Varying a minibinder against a Clostridium nucleotidyltransferase domain protein

The target is a polymerase beta nucleotidyltransferase domain-containing protein from Clostridium.

Target sequence: MVFIVENILNLIVSTLKEYDFIDCAFLFGSFGTDDFMDDSDIDIAILTNKKISYIGLLEIEELLENKVGVKVDLNILDELPEHIQLDISIRNEALFIRDYKNFDKYLDKLNYWYKTEYPFWIKLMSERGRA

Starting minibinder, 75 residues: MTVPERAAQLKEMLRKAADLQDGYTTFKQSRAAYRGASLGDKPAFEEVLNLFQAAVPRIRAEKAKRILKKKLKIN

Modelled complex:
């Protein structure tokens, strides 16, 4: 399984790197873990250096799925729920990082949220029934 | 459900979205609708996705306002 997983990840990396506006890509979710199921999606988060349309994002997603033969959920990193962003940063399963300045700026924003909003977010989620 | 009804449903979810979790839920459903639509039906869900993308700054601002209000009341 490690060999098959590595081949899938290599195809994803080579495909995403064709897009100059993608500075970073991270794997998250269950792929590469014992929890990954046959019907599970490969969850990927990207950090971009310019705004892209959601239609453009979905075209890339469909291209990835065609190349790897598994469902792919492509996401814009800083539009994910903040607790998912935090989990991604802690696990740090980078597919690639090719603009560390942009990544450092992103991490500064996430760290600011963690220091200033996370305690109140926990209260808010408890009130709305969200974890 | 008809395509116009589903698109209207997704737009209503977007209108109610108040944080990034609501946004993520709406995005996933809109993505699925777009990808599952016939070629002739895709434009309806493309409109939803474009509206959603335009709403992201509002969704961020709504959450920030609620957090600020809570912080001021507690502190």
């Amino acid at each position: 399984m490690v060999f098959i997983v590595e081949n899938i990840l290599n195809l994803i990396v080579s495909t995403l790197k064709e897009y100059d506006f993608i500075d970073c890509a991270f794997l998250f979710g269950s792929f590469g873990t014992d929890d990954f199921m046959d019907d599970s999606d490969i969850d990927i988060a990207i950090l971009t250096n310019k705004k892209i349309s959601y239609i453009g994002l979905l075209e890339i997603e469909e291209l990835l799925e065609n190349k790897v033969g598994v469902k792919v959920d492509l996401n814009i990193l800083d539009e994910l729920p903040e607790h998912i962003q935090l989990d991604i940063s802690i696990r740090n399963e980078a597919l690639f990082i090719r603009d560390y300045k942009n990544f450092d700026k992103y991490l500064d924003k996430l760290n600011y949220w963690y220091k200033t909003e996370y305690p109140f977010w926990i209260k808010l989620m408890s009130e709305r029934g969200r974890a | 459900m008809t395509v116009p009804e589903r698109a209207a449903q997704l737009k209503e979810m977007l209108r109610k979205a108040a944080d990034l979790q609501d946004g993520y839920t709406t995005f996933k459903q809109s993505r699925a609708a777009y990808r599952g639509a016939s070629l002739g039906d895709k434009p309806a869900f493309e409109e939803v996705l474009n509206l959603f993308q335009a709403a992201v700054p509002r969704i961020r601002a709504e959450k920030a306002k609620r957090i600020l209000k809570k912080k001021l009341k507690i502190n």

Nothing here is measured: every structure and every effect on binding is a computer prediction.

What does valine do in place of the binder's Ile74, a loop residue that rests on the target's Phe120? Predicted binding is essentially unchanged, and the starting design remains the current lead. Valine only grazes the target's Lys123, and the binder's Ile67 also loses touch with Phe120, so these contacts seem to count for little.

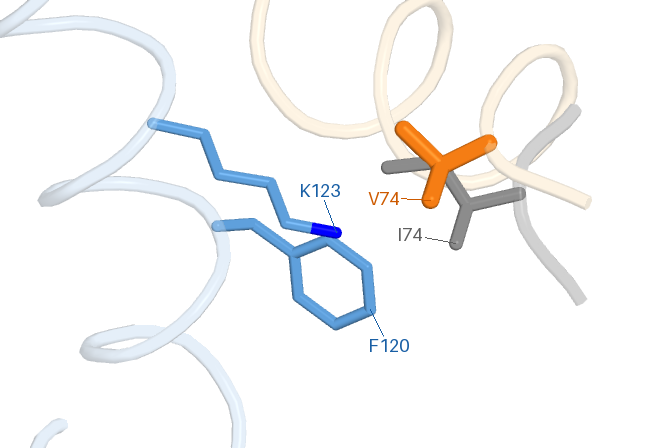
Valine in place of Ile74 near the target's Phe120 and Lys123, with the old side chain gray, the new one orange and target residues blue. Here and below, any dashes link polar atoms that lie close in one sampled model; the description keeps to bonds found in a majority of the models.

How about arginine in place of Gln53, on the binder's third helix? The glutamine lies against the target's Lys51, Ser53 and Tyr54 and hydrogen bonds to the backbone of its Ile52 and Tyr54. This replacement is expected to hurt. No reliable bound arrangement emerges, but a longer, positive side chain may miss those hydrogen bonds and sit poorly beside Lys51.

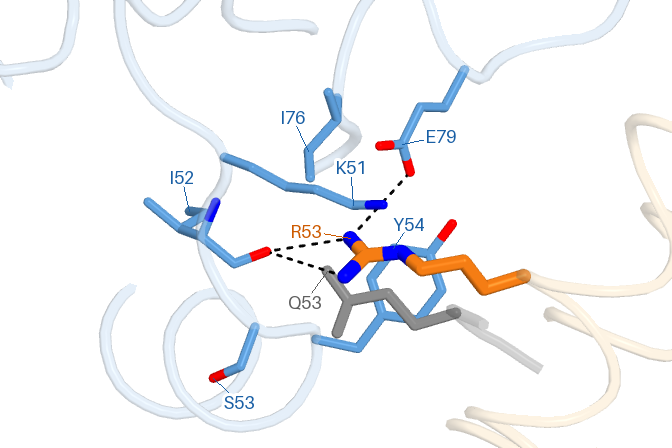
Arginine in place of Gln53, with target residues including Lys51, Ile52, Ser53 and Tyr54.

What happens with arginine in place of the neighboring Phe52, which leans on the target's Tyr54? Predicted binding is reduced. The binder's placement becomes uncertain, plausibly because a charged group that prefers water is a poor substitute for a nonpolar surface against the tyrosine ring.

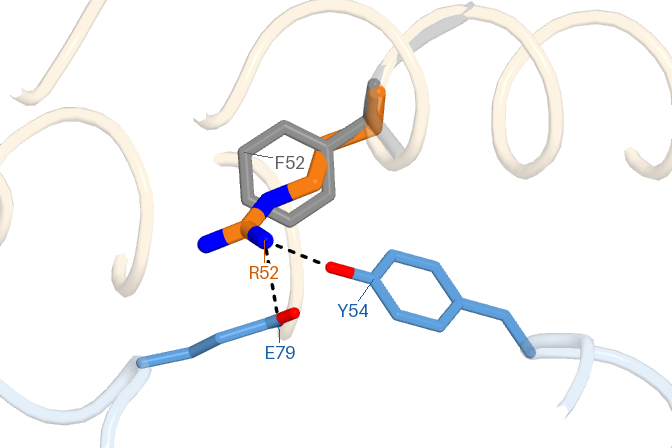
Arginine in place of Phe52, beside the target's Tyr54 and Glu79.

Also on the third helix, Leu49 nestles against the target's Tyr54 and Ile55, so what follows from lysine in its place? The replacement is predicted to weaken binding greatly. There is no trustworthy complex to inspect, though the likely cost is burying a charge in a hydrophobic patch.

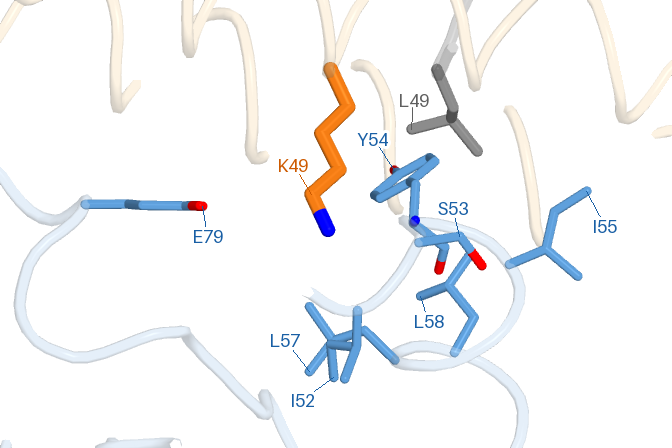
Lysine in place of Leu49, with target residues including Tyr54, Ile55 and Leu58.

On the binder's second helix, what is the effect of glutamine in place of Tyr24? The tyrosine covers the target's Leu80, Pro81 and Ile84. Predicted binding falls, and the variant has no well-defined position on the target. A smaller, polar amide probably cannot cover those nonpolar side chains as a broad ring does.

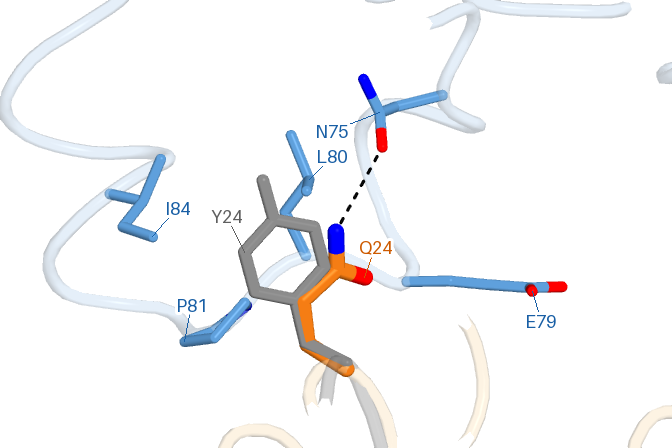
Glutamine in place of Tyr24, with target residues including Leu80, Pro81 and Ile84.

How does threonine fare in place of Arg31, further along that helix? The arginine lies against the target's Leu58 and Asp73, forms salt bridges with Glu61 and Asp73, and hydrogen bonds to the backbone of Leu74. The change is expected to hurt badly. New contacts cannot be read with confidence, but short, neutral threonine presumably lacks both the reach and the charge for this network.

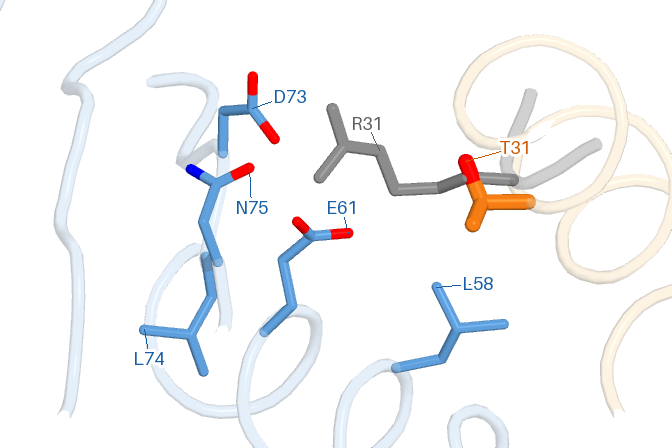
Threonine in place of Arg31, among the target's Leu58, Glu61, Asp73, Leu74 and Asn75.

What comes of isoleucine in place of Leu14, a residue on the binder's first helix with no consistent target contact? Predicted binding is improved, and this variant becomes the current lead, so later rounds carry Ile14. Isoleucine makes no lasting contact either, so the interface does not explain the gain. An effect on the binder's own packing is one possibility.

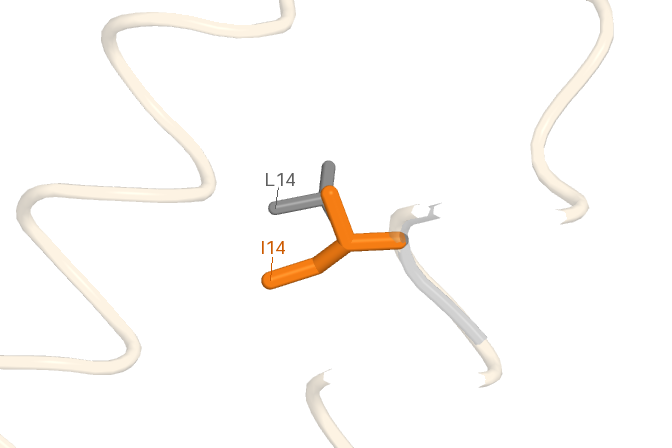
Isoleucine in place of Leu14, with no target residue near enough to be drawn.

Back on the second helix, what about serine in place of Arg35, which forms salt bridges with the target's Glu61 and Glu65? Predicted binding drops sharply relative to the current lead. The complex is too uncertain to describe, but a small, neutral serine would likely leave both glutamates without this positive partner.

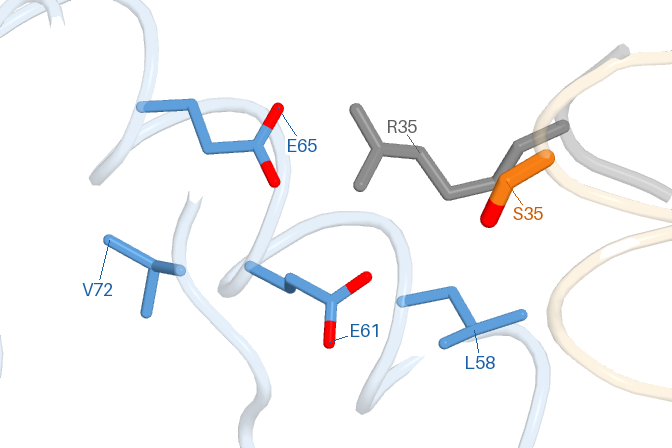
Serine in place of Arg35, laid onto the earlier design's pose near the target's Leu58, Glu61, Glu65 and Val72.

How does the binder respond to tryptophan in place of Leu49, the residue set against the target's Tyr54 and Ile55? A large loss of binding is predicted, with no dependable docked structure. Tryptophan is hydrophobic but may be too bulky here. Together with the lysine result, this suggests that the site selects for size and shape as well as nonpolar character.

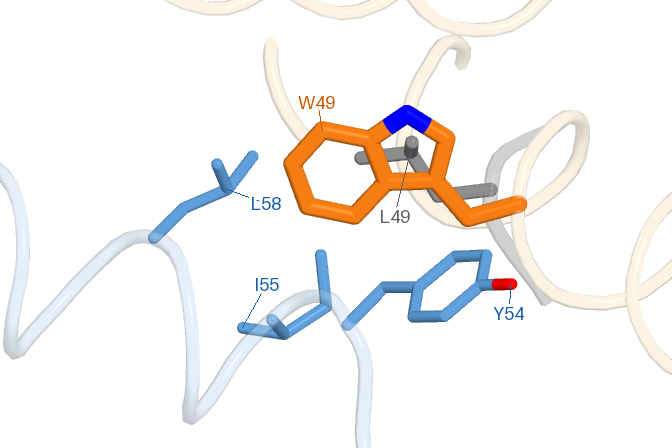
Tryptophan in place of Leu49, laid onto the earlier design's pose beside the target's Tyr54, Ile55 and Leu58.

What does leucine do in place of Phe27, which meets the target's Tyr54 from the second helix? It is predicted to weaken binding. Leucine still touches Tyr54, but nearby contacts shift. The binder's Lys28 gains a salt bridge to the target's Asp73, and its Arg35 reaches the target's Leu58, while its Arg31 and Leu49 lose their packing against Asp73 and Ile55, respectively. The aromatic ring may seat this region better.

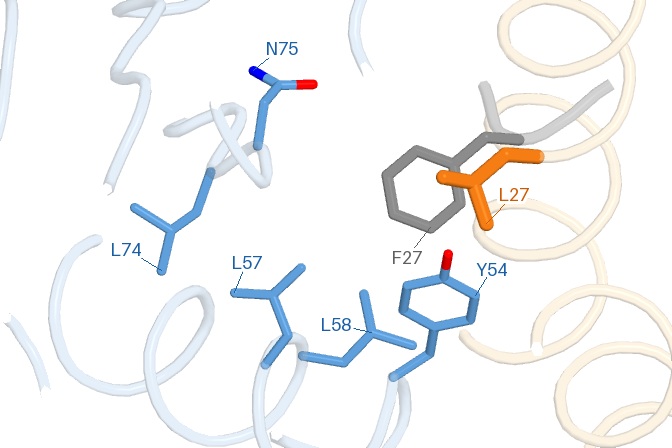
Leucine in place of Phe27, with target residues including Tyr54, Leu57 and Leu58.

And aspartate in place of the binder's Arg31, whose target partners are Leu58, Glu61, Asp73 and the Leu74 backbone? Predicted binding is greatly reduced, and the binder cannot be placed reliably. Like threonine, aspartate presumably gives up the arginine's network, and it would also bring a negative charge toward an acidic patch.

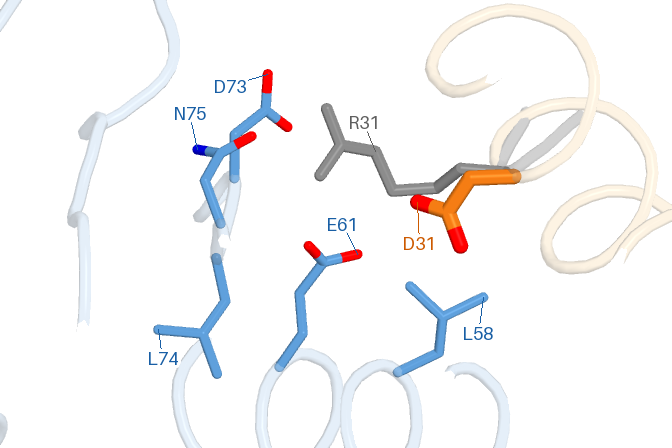
Aspartate in place of Arg31, laid onto the earlier design's pose with target residues including Glu61, Asp73 and Leu74.

What happens with glutamate in place of Lys63, on the third helix? In the current lead, the lysine forms a salt bridge with the target's Glu82 and rests on its Trp121. The replacement is predicted to strengthen binding greatly, and Glu63 joins Ile14 in the current lead. The glutamate sits near the like-charged Glu82, which would normally be unfavorable, while the binder's Lys71 gains a salt bridge to the target's Glu117. Removing a lysine from this positively charged stretch may let the helix settle better, though the contacts explain so large a gain only in part.

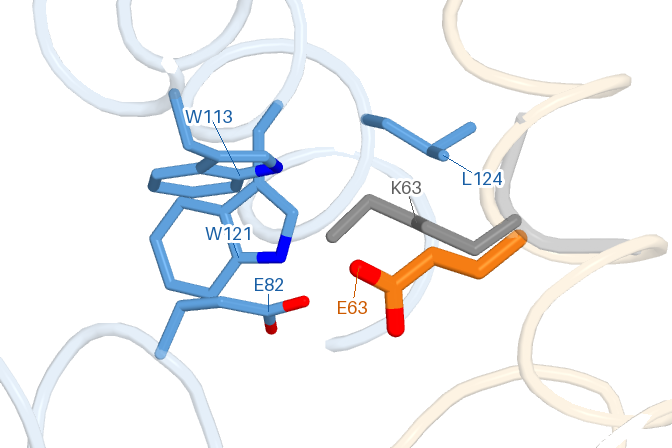
Glutamate in place of Lys63, near the target's Glu82, Trp113, Trp121 and Leu124.

One turn along, how does methionine fare in place of Ile67, which now touches the target's Glu117 and Trp121? It is expected to hurt. Methionine keeps both contacts and adds the target's Phe120, so lost contacts are not the explanation. Its more flexible chain may simply cost more to hold still.

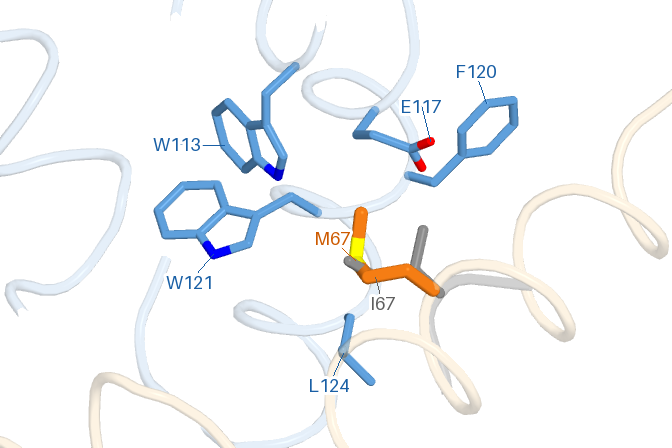
Methionine in place of Ile67, with target residues including Glu117, Phe120 and Trp121.

What about leucine in place of the binder's Phe52, against the target's Tyr54? This is expected to help, and the current lead now carries Leu52 alongside Ile14 and Glu63. Leucine keeps the Tyr54 contact. Elsewhere, the binder's Glu63 gains a hydrogen bond to the target's Trp121, and its Phe27 loses contact with the target's Leu57. Given the arginine result, the position seems to need a nonpolar side chain, with a compact one fitting better than a ring.

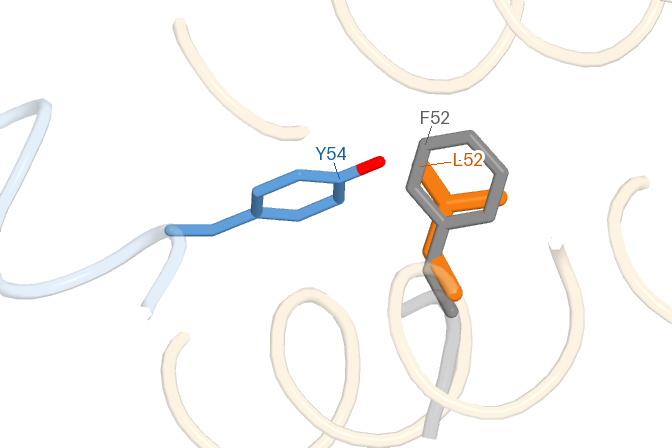
Leucine in place of Phe52, beside the target's Tyr54.

With Leu52 present, what follows from lysine in place of Glu63, which sits near the target's Glu82 and hydrogen bonds to its Trp121? Predicted binding is reduced, so glutamate stays. Lysine forms salt bridges with the target's Glu82 and Glu117, but the binder's Lys71 loses its own bridge to Glu117, and its Leu49 loses contact with the target's Leu58. The lysines may compete for one partner, so an attractive local pairing could cost the interface elsewhere.

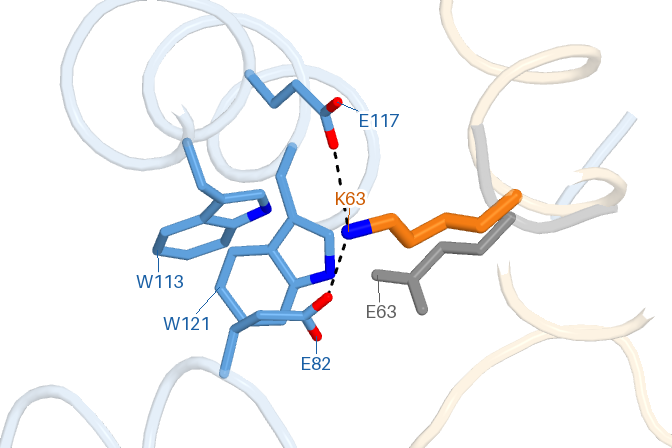
Lysine in place of Glu63, near the target's Glu82, Trp113, Glu117 and Trp121.

How does valine do in place of the same Glu63, next to the target's Glu82 and Trp121? Predicted binding is about the same, and the current lead is kept. Valine only brushes the target's Glu82, Trp121 and Leu124. The binder's Gln21 picks up the target's Arg130, while its Leu20 lets go of the target's Glu79. The earlier gain here therefore seems to owe more to removing lysine than to glutamate's charge or hydrogen bond.

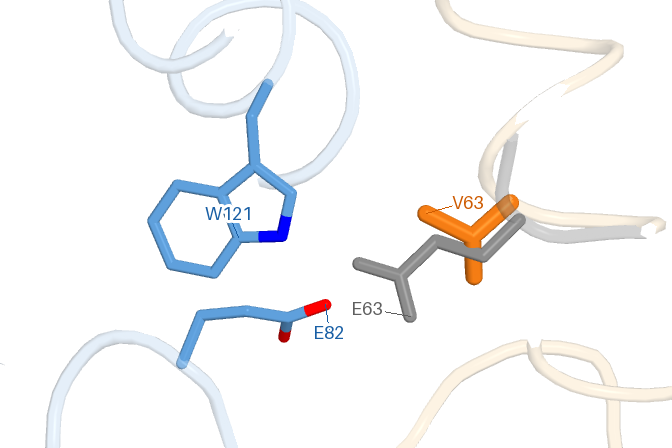
Valine in place of Glu63, beside the target's Glu82 and Trp121.

What does valine do in place of Arg60, a third-helix residue that forms a salt bridge with the target's Asp78 and hydrogen bonds to its backbone? This round leaves predicted binding roughly unchanged, and arginine stays. Valine makes no persistent target contact, so the arginine's interactions appear to add little overall, perhaps because water competes well for them.

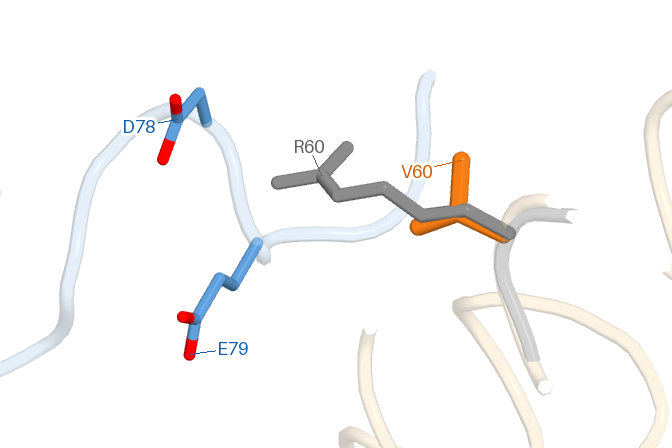
Valine in place of Arg60, near the target's Asp78 and Glu79.

The best design overall has isoleucine in place of Leu14, leucine in place of Phe52 and glutamate in place of Lys63. Its predicted binding is greatly improved over the start, and its interface is modelled with confidence.

Final sequence: MTVPERAAQLKEMIRKAADLQDGYTTFKQSRAAYRGASLGDKPAFEEVLNLLQAAVPRIRAEEAKRILKKKLKIN

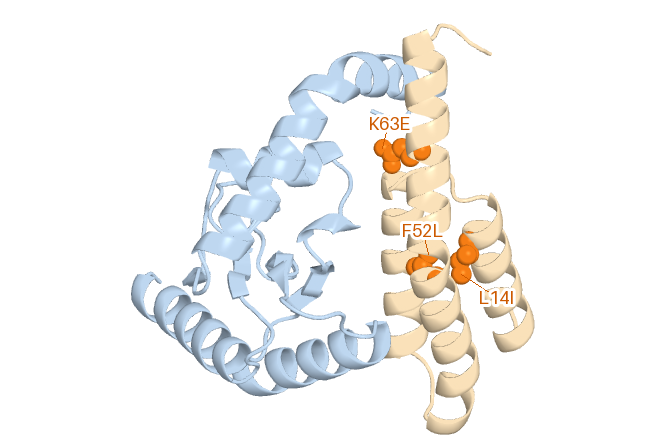
The whole final complex, with the target pale blue, the binder pale orange and the side chains that differ from the start as orange spheres.

The predictions favor a binder that engages both the target's hydrophobic patch at Tyr54, Ile55 and Leu58 and the acidic residues beside it, Glu61, Glu65 and Asp73. On the binder, that means leucines at 49 and 52 and phenylalanine at 27 for the hydrophobic patch, and arginines at 31 and 35 for the acids. They also favor tyrosine at 24 over the target's Leu80, Pro81 and Ile84, glutamine at 53 to hydrogen bond with the target's backbone, and isoleucine at 14 and 67. Position 63 accepts glutamate or valine, and positions 60 and 74 tolerate valine.

The largest predicted losses come from replacing Arg31 or Arg35 with a short side chain and from putting lysine or tryptophan at 49. The predictions also disfavor arginine at 52 or 53, methionine at 67 despite its extra contact, and lysine at 63 despite its salt bridges.